Client: The target is ribosome-binding factor A, from bacteria.
Target sequence: MSDNIKLLRTQSILKEIIPEALSQLNDPLLRGLCVVDVECKRGKYDAFIYLDKMGLSELEQAEILNKLKKVNGYLQSYCREAEGWFRAPKFHFKFDDTLERQNQMDALFDKISKELKKDD
Starting antibody, heavy and light variable domains: VH: QVQLQQSGPGLVKPSQTLSLTCGISGDSISNTSLSWNWLRQSPSRGLEWLGRTYLKSSWRNDYAVSMKSRITINPDTSRNQFSLQLNSVTPEDTAVYYCARRDRLPSLRSKREFEVWGRGTLVTVSS VL: QSVLTQPPSASGTPGQRVTISCSGSSSNKEIEDVNWYQQVPGKPPKLLIYYDLPLQSGVSDRFSGSKSGTSASLAISGLQSEDEADYYCEANDESLKARVFGGGTKLTVL

This is the structural model for those sequences.
Amino acid sequence: MSDNIKLLRTQSILKEIIPEALSQLNDPLLRGLCVVDVECKRGKYDAFIYLDKMGLSELEQAEILNKLKKVNGYLQSYCREAEGWFRAPKFHFKFDDTLERQNQMDALFDKISKELKKDD
Amino acid sequence: QVQLQQSGPGLVKPSQTLSLTCGISGDSISNTSLSWNWLRQSPSRGLEWLGRTYLKSSWRNDYAVSMKSRITINPDTSRNQFSLQLNSVTPEDTAVYYCARRDRLPSLRSKREFEVWGRGTLVTVSS
Amino acid sequence: QSVLTQPPSASGTPGQRVTISCSGSSSNKEIEDVNWYQQVPGKPPKLLIYYDLPLQSGVSDRFSGSKSGTSASLAISGLQSEDEADYYCEANDESLKARVFGGGTKLTVL
């Protein structure tokens, strides 16, 4: 229970720090990326950073992901120093369909809301 | 134009305390995006990072584990400087000692140097 | 003995590409936050590469860094006589809670 709260807190922090770190990059394509969600795996060892497709072609998406691999160390250092962490997770960037994810989340919230009302 | 000016004795006797000071011009020691580091270099040990001090919400210190029992790094905000104290020195502590300013949160769009090093101070530990 | 292992020397002729390796002394540890420095005799080290990025003004684009697992590499393309210097890698070591340096590589331009 306490570990889940820490994980959610870490994801919330990364949602703020990763865009800040990206804004410091030379490449304007990387500075313009929109982080829509962060999911941490194995505690703090791996973090998946979901990006809005923003109308980019699949070729452009692949090129951006390759560029992000080259700046991973910088992003990790930035997060470590900003938060005072000894270790930052490895960042794994993925493009996501924001509309499809939003629809899945809306359906989940509807299901949860109905279950909570029934249990009252 | 950031400059680091080192001062301190170049000769220290074994078992005494090595004490060095690094003055800062062109920056503030209280700049929270920077860290203030001590390093040394010798033929036998090469380059060694000794530790740093920096201001976040409060002053923080990070020391190399090998040095932790003997080292103290202190900021002096009123004089805009920081110091190194290394206790119980031996001839193996003979080295060129460097102070260095390092960006903690560097911007790749900035043309500002991420690191500025002092010129170094040779400290000989000998009787 | 340094925590990071570098070859003690490297050489090349003008125009060639030279690489300098840096690896952890513990083969199971990943090498993290790797910086590369150039040091001309009598002067302090100069930062060349920050996490595979040429972050310092006045650093030639002929210098590049890369890392893979437990190893990192500095590459110098289009070798020039002024590249003759000592080169050091620096990385984090979590067990020592310190930045650690390699033993240095003396680059000779033939």
């Amino acid at each position: 229970m306490s570990d889940n709260i820490k994980l959610l807190r870490t994801q919330s922090i990364l949602k703020e720090i990763i865009p800040e770190a990206l804004s410091q990059l030379n490449d304007p394509l990387l500075r313009g990326l929109c982080v829509v969600d962060v999911e941490c795996k194995r505690g703090k060892y791996d973090a998946f950073i979901y990006l809005d497709k923003m109308g980019l072609s699949e070729l452009e998406q692949a090129e951006i992901l390759n560029k992000l691999k080259k700046v991973n160390g910088y992003l990790q250092s930035y997060c470590r120093e900003a938060e005072g962490w000894f270790r930052a997770p490895k960042f794994h960037f993925k493009f996501d369909d924001t509309l499809e994810r939003q629809n899945q989340m809306d359906a989940l919230f509807d299901k949860i809301s109905k279950e909570l009302k029934k249990d009252d | 134009q950031v400059q680091l000016q080192q001062s301190g004795p170049g000769l220290v006797k074994p078992s005494q305390t090595l004490s060095l000071t690094c003055g800062i011009s062109g920056d503030s020691i209280s700049n929270t995006s920077l860290s203030w580091n001590w390093l040394r270099q010798s033929p036998s040990r090469g380059l060694e990072w000794l530790g740093r001090t920096y201001l976040k919400s409060s002053w923080r210190n990070d020391y190399a584990v090998s040095m932790k029992s003997r080292i103290t790094i202190n900021p002096d905000t009123s004089r805009n400087q920081f110091s190194l104290q290394l206790n119980s020195v031996t001839p193996e502590d003979t080295a060129v000692y460097y102070c260095a300013r390092r960006d903690r949160l560097p911007s790749l769009r900035s043309k500002r140097e991420f690191e500025v090093w002092g010129r170094g101070t040779l400290v000989t530990v000998s009787s | 003995q340094s925590v990071l292992t570098q070859p003690p020397s490297a050489s090349g002729t003008p125009g060639q590409r030279v690489t300098i390796s840096c690896s952890g002394s513990s083969s199971n540890k990943e090498i993290e936050d790797v910086n590369w420095y150039q040091q001309v005799p009598g002067k302090p080290p100069k930062l060349l590469i920050y996490y595979d990025l040429p972050l310092q003004s006045g650093v030639s684009d002929r210098f590049s860094g890369s890392k893979s697992g437990t190893s990192a590499s500095l590459a110098i393309s289009g070798l020039q006589s002024e590249d003759e210097a000592d080169y050091y890698c620096e990385a984090n070591d979590e067990s020592l809670k310190a930045r650690v340096f390699g033993g240095g590589t003396k680059l000779t331009v033939l």

Consultant: Every structure and every binding outcome here is computed from modeled complexes of the two partners; none is measured.

Client: Counting residues straight along each chain, take heavy Leu105 to Ile with heavy Leu108 to Val, both in CDR-H3. Leu105 packs against the target's Tyr78, Glu81 and Ala82. Leu108 packs on Leu25 and Tyr74, and its backbone hydrogen-bonds with Gln24 and Asn26. If the starting design acquires both mutations, which direction does binding move?

Consultant: Downward, most likely, and by a large margin. The model no longer settles on a trustworthy placement for either residue, so there are no new contacts to read. Both replacements are still hydrophobic, so lost greasiness is not an obvious culprit, and the pair can't be split. The starting design remains the incumbent.

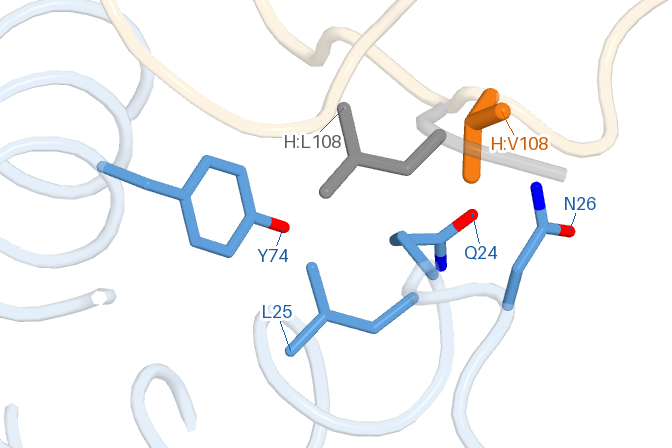
Close-up of heavy Leu108 to Val, with the old side chain gray, the new one orange, and the target's Gln24, Leu25, Asn26 and Tyr74 blue. Here and below, any dashes link polar atoms that lie close in one sampled model; the text follows the consensus of the predictions, so the two can differ.

Client: Now the light chain: Ile31 to Asp in CDR-L1 and Lys97 to Arg in CDR-L3. Ile31 has no lasting contact with the target, and Lys97 only grazes Phe86. Is this design predicted to be an improvement on the incumbent?

Consultant: Yes, a plain improvement. Arg97 now packs on the target's Phe86, while Asp31 comes just within reach of Lys90. Nearby, light Asp33 packs on Gly73 and light Asn92 on Arg80, though heavy Lys56 loses a hydrogen bond to the backbone of Glu83 and light Leu53 loses its packing on Val71. One likely reason is that arginine's broad, flat end covers an aromatic ring better than lysine's, but the two mutations share the credit. Both carry forward in the new incumbent.

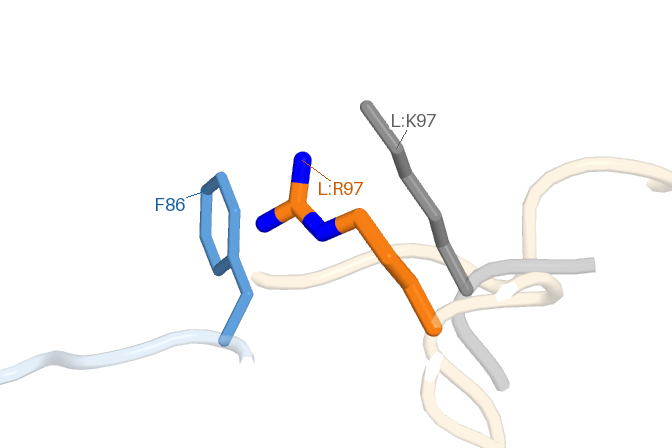
Close-up of light Lys97 to Arg beside the target's Phe86.

Client: On that incumbent, try light Gln56 to Tyr in CDR-L2 and light Asn92 to Ile in CDR-L3. Gln56 packs on the target's Asn26, and Asn92 on Arg80. Tell me plainly whether the pair helps or harms binding.

Consultant: Neither, really; the prediction is about level. Tyr56 loses its hold on Asn26, while Ile92 keeps Arg80 and adds Phe86. Perhaps the hydrophobic gain at 92 offsets the loss at 56. The incumbent stays.

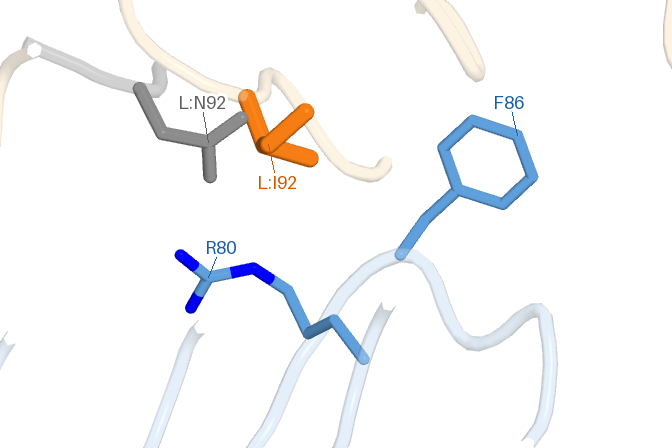
Close-up of light Asn92 to Ile near the target's Arg80 and Phe86.

Client: Back to CDR-H3: heavy Leu105 to Trp and heavy Leu108 to His. Leu105 still covers Tyr78, Glu81 and Ala82; Leu108 still packs on Leu25 and Tyr74 and pairs backbone to backbone with Gln24. Is this likely to be harmful?

Consultant: Yes, likely very harmful. Again the model can't place the altered residues with any assurance. Tryptophan is much bulkier than leucine and histidine more polar, so either could disturb a hydrophobic contact, but the design doesn't say which does. The incumbent is unchanged.

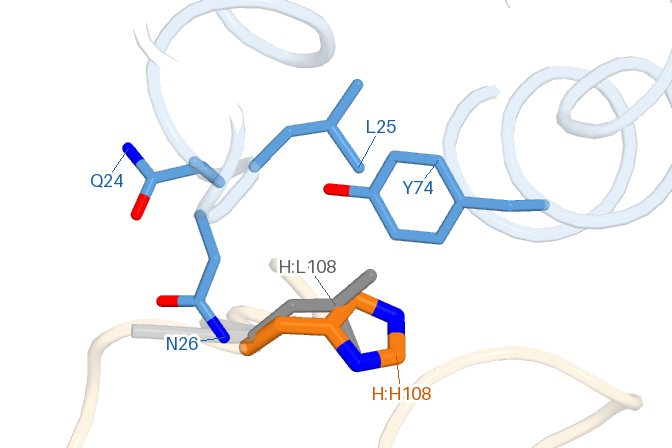
Close-up of heavy Leu108 to His, with the target's Gln24, Leu25, Asn26 and Tyr74.

Client: Hey, heavy Leu105 to Gly with heavy Arg109 to Met: good idea or bad idea? Leu105's contacts are as before. Arg109, also in CDR-H3, packs on the target's Gln24 and Arg31 and pairs its backbone with Gln24, despite sitting near Arg31's like charge.

Consultant: Bad idea; predicted binding drops, plainly though not drastically. Gly105 merely brushes Tyr78. Met109 still packs on Gln24 and Arg31 but loses the backbone pairing. The whole binder shifts: heavy Lys56 forms a salt bridge with Glu83, while heavy Arg104 gives up its own with Glu81. Glycine has no side chain to replace leucine's packing, which probably contributes. The incumbent stands.

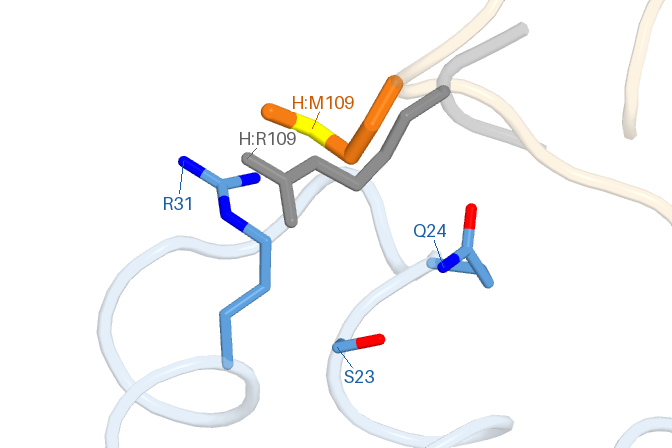
Close-up of heavy Arg109 to Met, with the old binder laid onto the new pose and the target's Ser23, Gln24 and Arg31 drawn.

Client: Next, heavy Tyr54 to Phe in CDR-H2 and light Gln56 to Phe in CDR-L2. Tyr54 makes no firm contact with the target; Gln56 packs on Asn26. Which direction would binding move?

Consultant: Probably nowhere; it is expected to stay flat. Phe54 remains without a firm contact, and Phe56 still packs on Asn26. With so little altered at the interface, a level result is unsurprising. Neither mutation is kept.

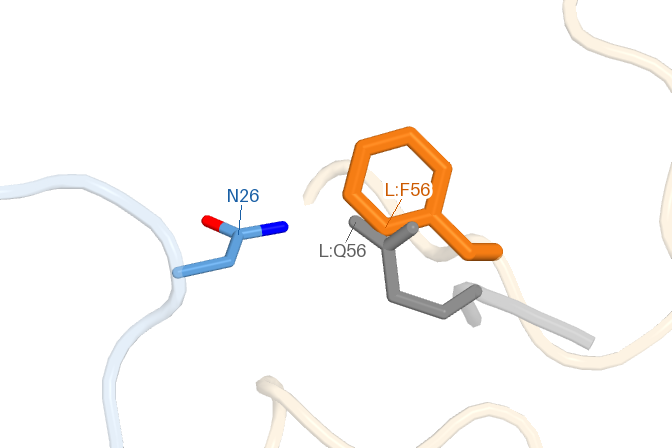
Close-up of light Gln56 to Phe by the target's Asn26.

Client: Consider light Tyr50 to Arg, in the framework next to CDR-L2, and light Leu53 to Asp, within that loop. Tyr50 packs on the target's Tyr74 and hydrogen-bonds to Ser77; Leu53 packs on Lys70 and Tyr74. Is this an improvement on the incumbent?

Consultant: No, a large step backward by prediction. Neither new residue holds a steady contact. Heavy Pro106 picks up packing on Tyr74 and Tyr78, but heavy Arg104 loses its salt bridge with Glu81, and light Tyr51 loses Gly73. The likely reason is that two charged side chains replace an aromatic and a hydrophobic one that both packed on Tyr74. The incumbent holds.

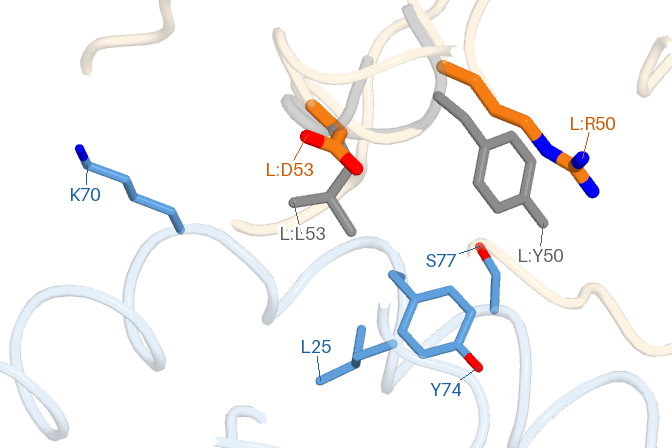
Close-up of light Tyr50 to Arg and light Leu53 to Asp, with the target's Leu25, Lys70, Tyr74 and Ser77.

Client: Heavy Leu105 to Gly again, this time with heavy Pro106 to Thr. Leu105 packs on Tyr78, Glu81 and Ala82, and Pro106 lightly touches Gln24, Tyr74 and Tyr78. Does the pair help or harm?

Consultant: Harms, and badly, according to the model. Gly105 and Thr106 make only glancing contacts, and the binder shifts. Heavy Arg102 takes up a salt bridge with Glu81 as heavy Arg104 loses one, and heavy Ser107 lets go of Gln24 altogether. As with the earlier glycine design, the missing leucine side chain is a reasonable suspect, though Thr106 may share the blame. The incumbent stays put.

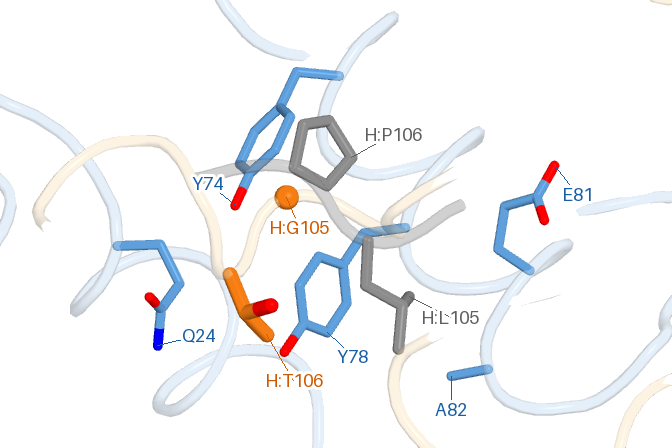
Close-up of heavy Leu105 to Gly and heavy Pro106 to Thr, with the target's Gln24, Tyr74, Tyr78, Glu81 and Ala82.

Client: What about heavy Ser107 to Asn and light Asn92 to Leu? Ser107 packs on and hydrogen-bonds to the target's Gln24; Asn92 packs on Arg80. Is that likely to be harmful?

Consultant: No, likely neutral. Asn107 still packs on Gln24 but loses the hydrogen bond, and Leu92 keeps Arg80. Two salt bridges appear, light Asp31 with Lys90 and light Glu94 with Arg80. They may compensate for the lost hydrogen bond, but the contacts don't settle it. Neither mutation is adopted.

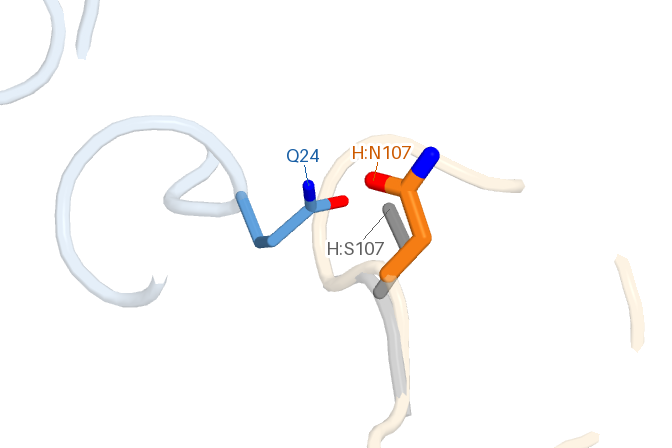
Close-up of heavy Ser107 to Asn at the target's Gln24.

Client: Hey, heavy Arg104 to Pro plus heavy Leu105 to Val: good idea or bad idea? Arg104 packs on the target's Glu81, forms a salt bridge with it and hydrogen-bonds to its backbone. Leu105 packs alongside, on Tyr78, Glu81 and Ala82.

Consultant: Bad idea; binding is predicted to drop sharply. The model finds no dependable position for either residue. Proline can't supply the positive charge that Arg104 offers Glu81, a probable part of the problem, although Val105 came with it. The incumbent remains.

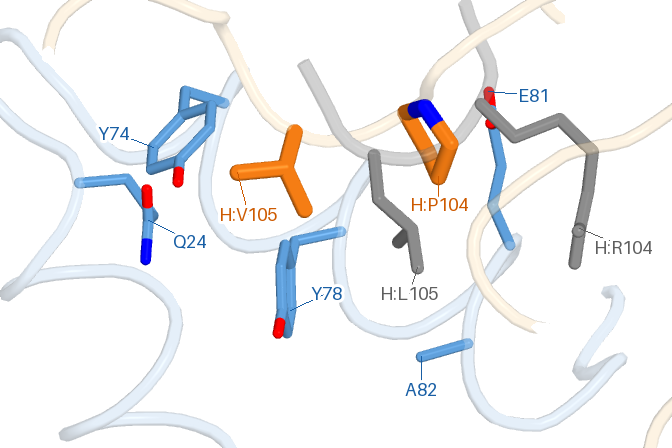
Close-up of heavy Arg104 to Pro and heavy Leu105 to Val, with the target's Gln24, Tyr74, Tyr78, Glu81 and Ala82.

Client: Suppose the incumbent takes heavy Arg109 to Glu and light Asp52 to Trp. Arg109 packs on Gln24 and Arg31 and pairs its backbone with Gln24, while Asp52, in CDR-L2, barely meets Lys70. Which way does binding go?

Consultant: Downward, most likely, and a long way. Trp52 does pack on the target's Lys70, but Glu109 has no steady contact. The binder shifts, heavy Leu108 loses its backbone pairing with Gln24, and heavy Leu105 loses Glu81. Charge alone might favor glutamate near Arg31, but that benefit never materializes in the model. The two mutations can't be judged separately, and the incumbent is kept.

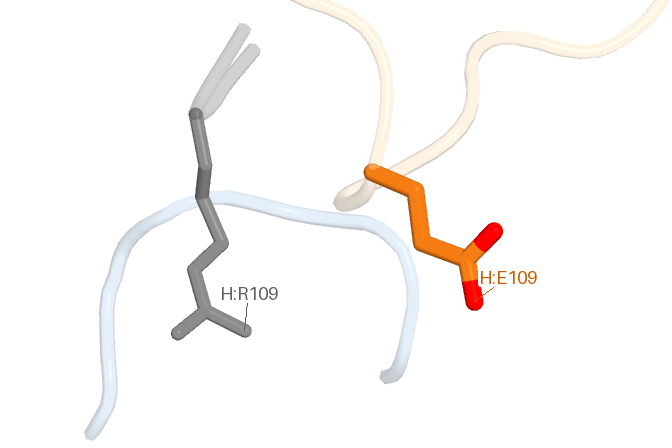
Close-up of heavy Arg109 to Glu, with the old binder laid onto the new pose and no target residue close enough to be drawn.

Client: Heavy Leu105 to Ile once more, now with heavy Leu108 to Phe. Leu105 covers Tyr78, Glu81 and Ala82; Leu108 packs on Leu25 and Tyr74 and pairs its backbone with Gln24. Is it predicted to improve on the incumbent?

Consultant: No, roughly equal. Ile105 keeps only Tyr78, but Phe108 retains all of Leu108's contacts. Heavy Ser107 loses its packing on Gln24, and heavy Arg109 its backbone pairing there. Phenylalanine is large and hydrophobic, which plausibly preserves the packing at 108. It also shows that Ile105 is tolerable in some company. The incumbent carries on.

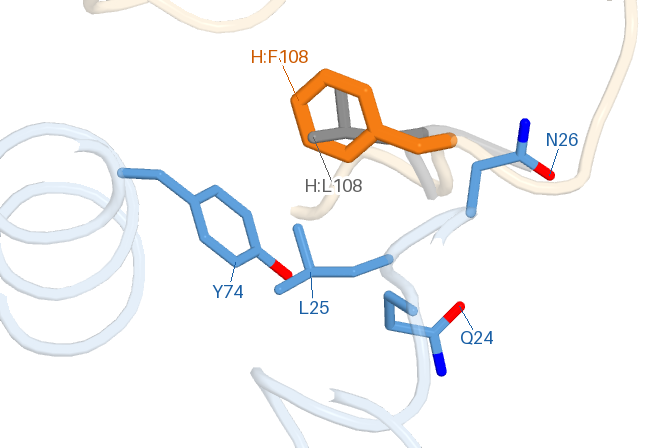
Close-up of heavy Leu108 to Phe, with the target's Gln24, Leu25, Asn26 and Tyr74.

Client: Light Glu32 to Tyr, in CDR-L1, with light Asn92 to Leu. Glu32 has no settled contact with the target; Asn92 packs on Arg80. Plainly, does this help or harm?

Consultant: Helps, by a plain margin in the predictions. Tyr32 still has no steady contact, and Leu92 stays on Arg80. Light Asp31 bridges to Lys90, light Glu94 bridges to Arg80, and light Arg97's side chain hydrogen-bonds to the backbone of Gly84. The same two salt bridges accompanied Leu92 in the level design with Asn107, so they don't fully explain the gain; the Arg97 bond may add something. Tyr32 and Leu92 join Asp31 and Arg97 in the new incumbent.

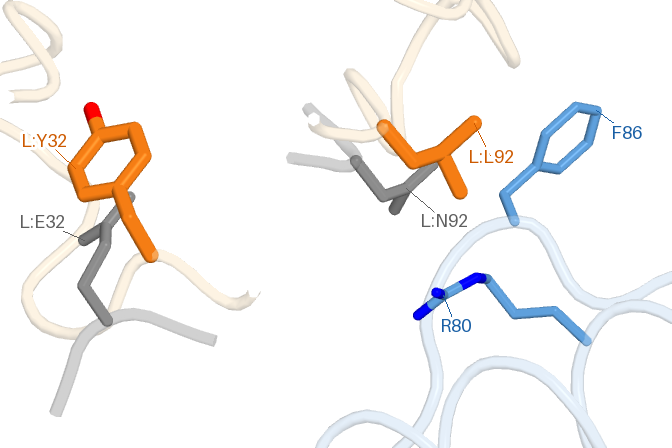
Close-up of light Glu32 to Tyr and light Asn92 to Leu, with the target's Arg80 and Phe86.

Client: On this incumbent, light Leu53 to Asn and light Pro54 to Phe, both in CDR-L2. Leu53 packs on Lys70 and Tyr74; Pro54 has no firm contact. Likely to be harmful?

Consultant: No, likely neutral. Asn53's side chain hydrogen-bonds to the backbone of the target's Lys70, and Phe54 packs on Leu25, Val71 and Tyr74. Light Tyr32 gains Arg80 and Phe86, but light Asp31 loses its bridge to Lys90 and light Tyr50 its packing on Tyr74. Phe54's hydrophobic contacts may make up for the missing leucine. The incumbent stays.

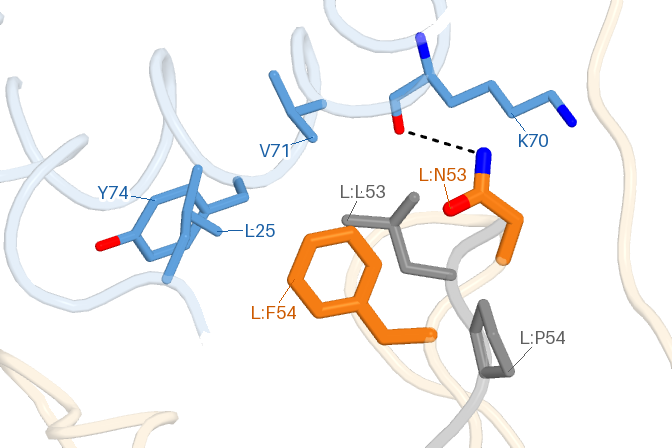
Close-up of light Leu53 to Asn and light Pro54 to Phe, with the old binder laid onto the new pose and the target's Leu25, Lys70, Val71 and Tyr74 drawn.

Client: Hey, light Asp31 to Glu and light Asp33 to Ser, in CDR-L1: good idea or bad idea? Asp31 forms a salt bridge with Lys90, and Asp33 packs on Gly73.

Consultant: Neither, really. Predicted binding holds steady. Glu31 only skims Lys90, and Ser33 only skims Gly73. Glutamate keeps the negative charge, which may be enough here, so the exact contacts seem to matter little. Neither mutation is taken up.

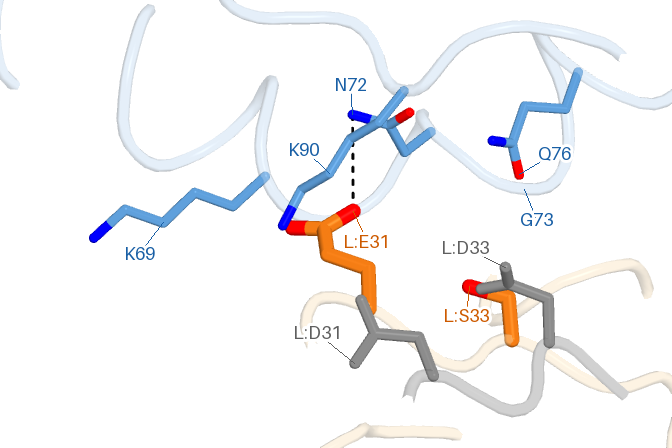
Close-up of light Asp31 to Glu and light Asp33 to Ser, with the target's Lys69, Asn72, Gly73, Gln76 and Lys90.

Client: Which design finishes on top?

Consultant: The one that added light Tyr32 and Leu92 to light Asp31 and Arg97. It is predicted to bind better than the starting antibody, and its heavy chain is unchanged.
Final sequences: VH: QVQLQQSGPGLVKPSQTLSLTCGISGDSISNTSLSWNWLRQSPSRGLEWLGRTYLKSSWRNDYAVSMKSRITINPDTSRNQFSLQLNSVTPEDTAVYYCARRDRLPSLRSKREFEVWGRGTLVTVSS VL: QSVLTQPPSASGTPGQRVTISCSGSSSNKEDYDVNWYQQVPGKPPKLLIYYDLPLQSGVSDRFSGSKSGTSASLAISGLQSEDEADYYCEALDESLRARVFGGGTKLTVL

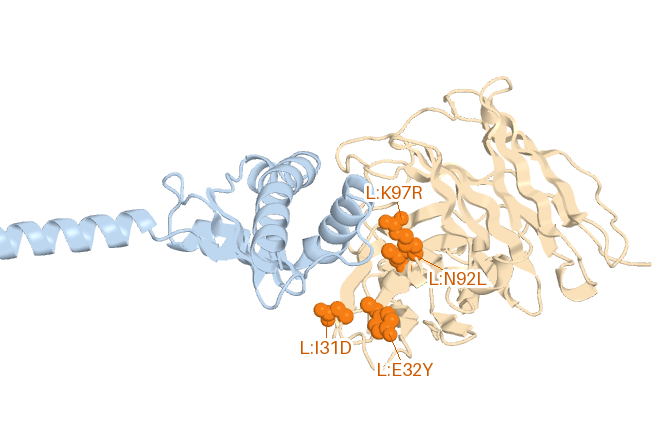
The whole final complex, with the target pale blue, the binder pale orange, and the side chains that differ from the start shown as orange spheres.

Client: So what does this target want from a binder?

Consultant: The predictions favor leaving the core of CDR-H3 alone. Heavy Leu105 wants a hydrophobic side chain of about its own size: glycine appears only in losing pairs, as do valine and tryptophan, while isoleucine's fate depends on its partner. Heavy 108 accepts leucine or phenylalanine; valine and histidine appear only in failing pairs. Heavy Arg104 suits the target's Glu81, and heavy Arg109 is best kept, since methionine and glutamate both sit in losing designs. Each of those losses involves two mutations, so the blame stays shared.

On the light chain, keep Tyr50 and something that can pack near Tyr74 around position 53. Avoid charging both 50 and 53 together; asparagine at 53 is tolerated alongside Phe54. Arginine at 97 and leucine at 92 suit the surface around Phe86 and Arg80, and an acid at 31 suits Lys90, though the gains came from pairs. Light 56 and heavy 54 look forgiving, so they offer little to gain on present evidence.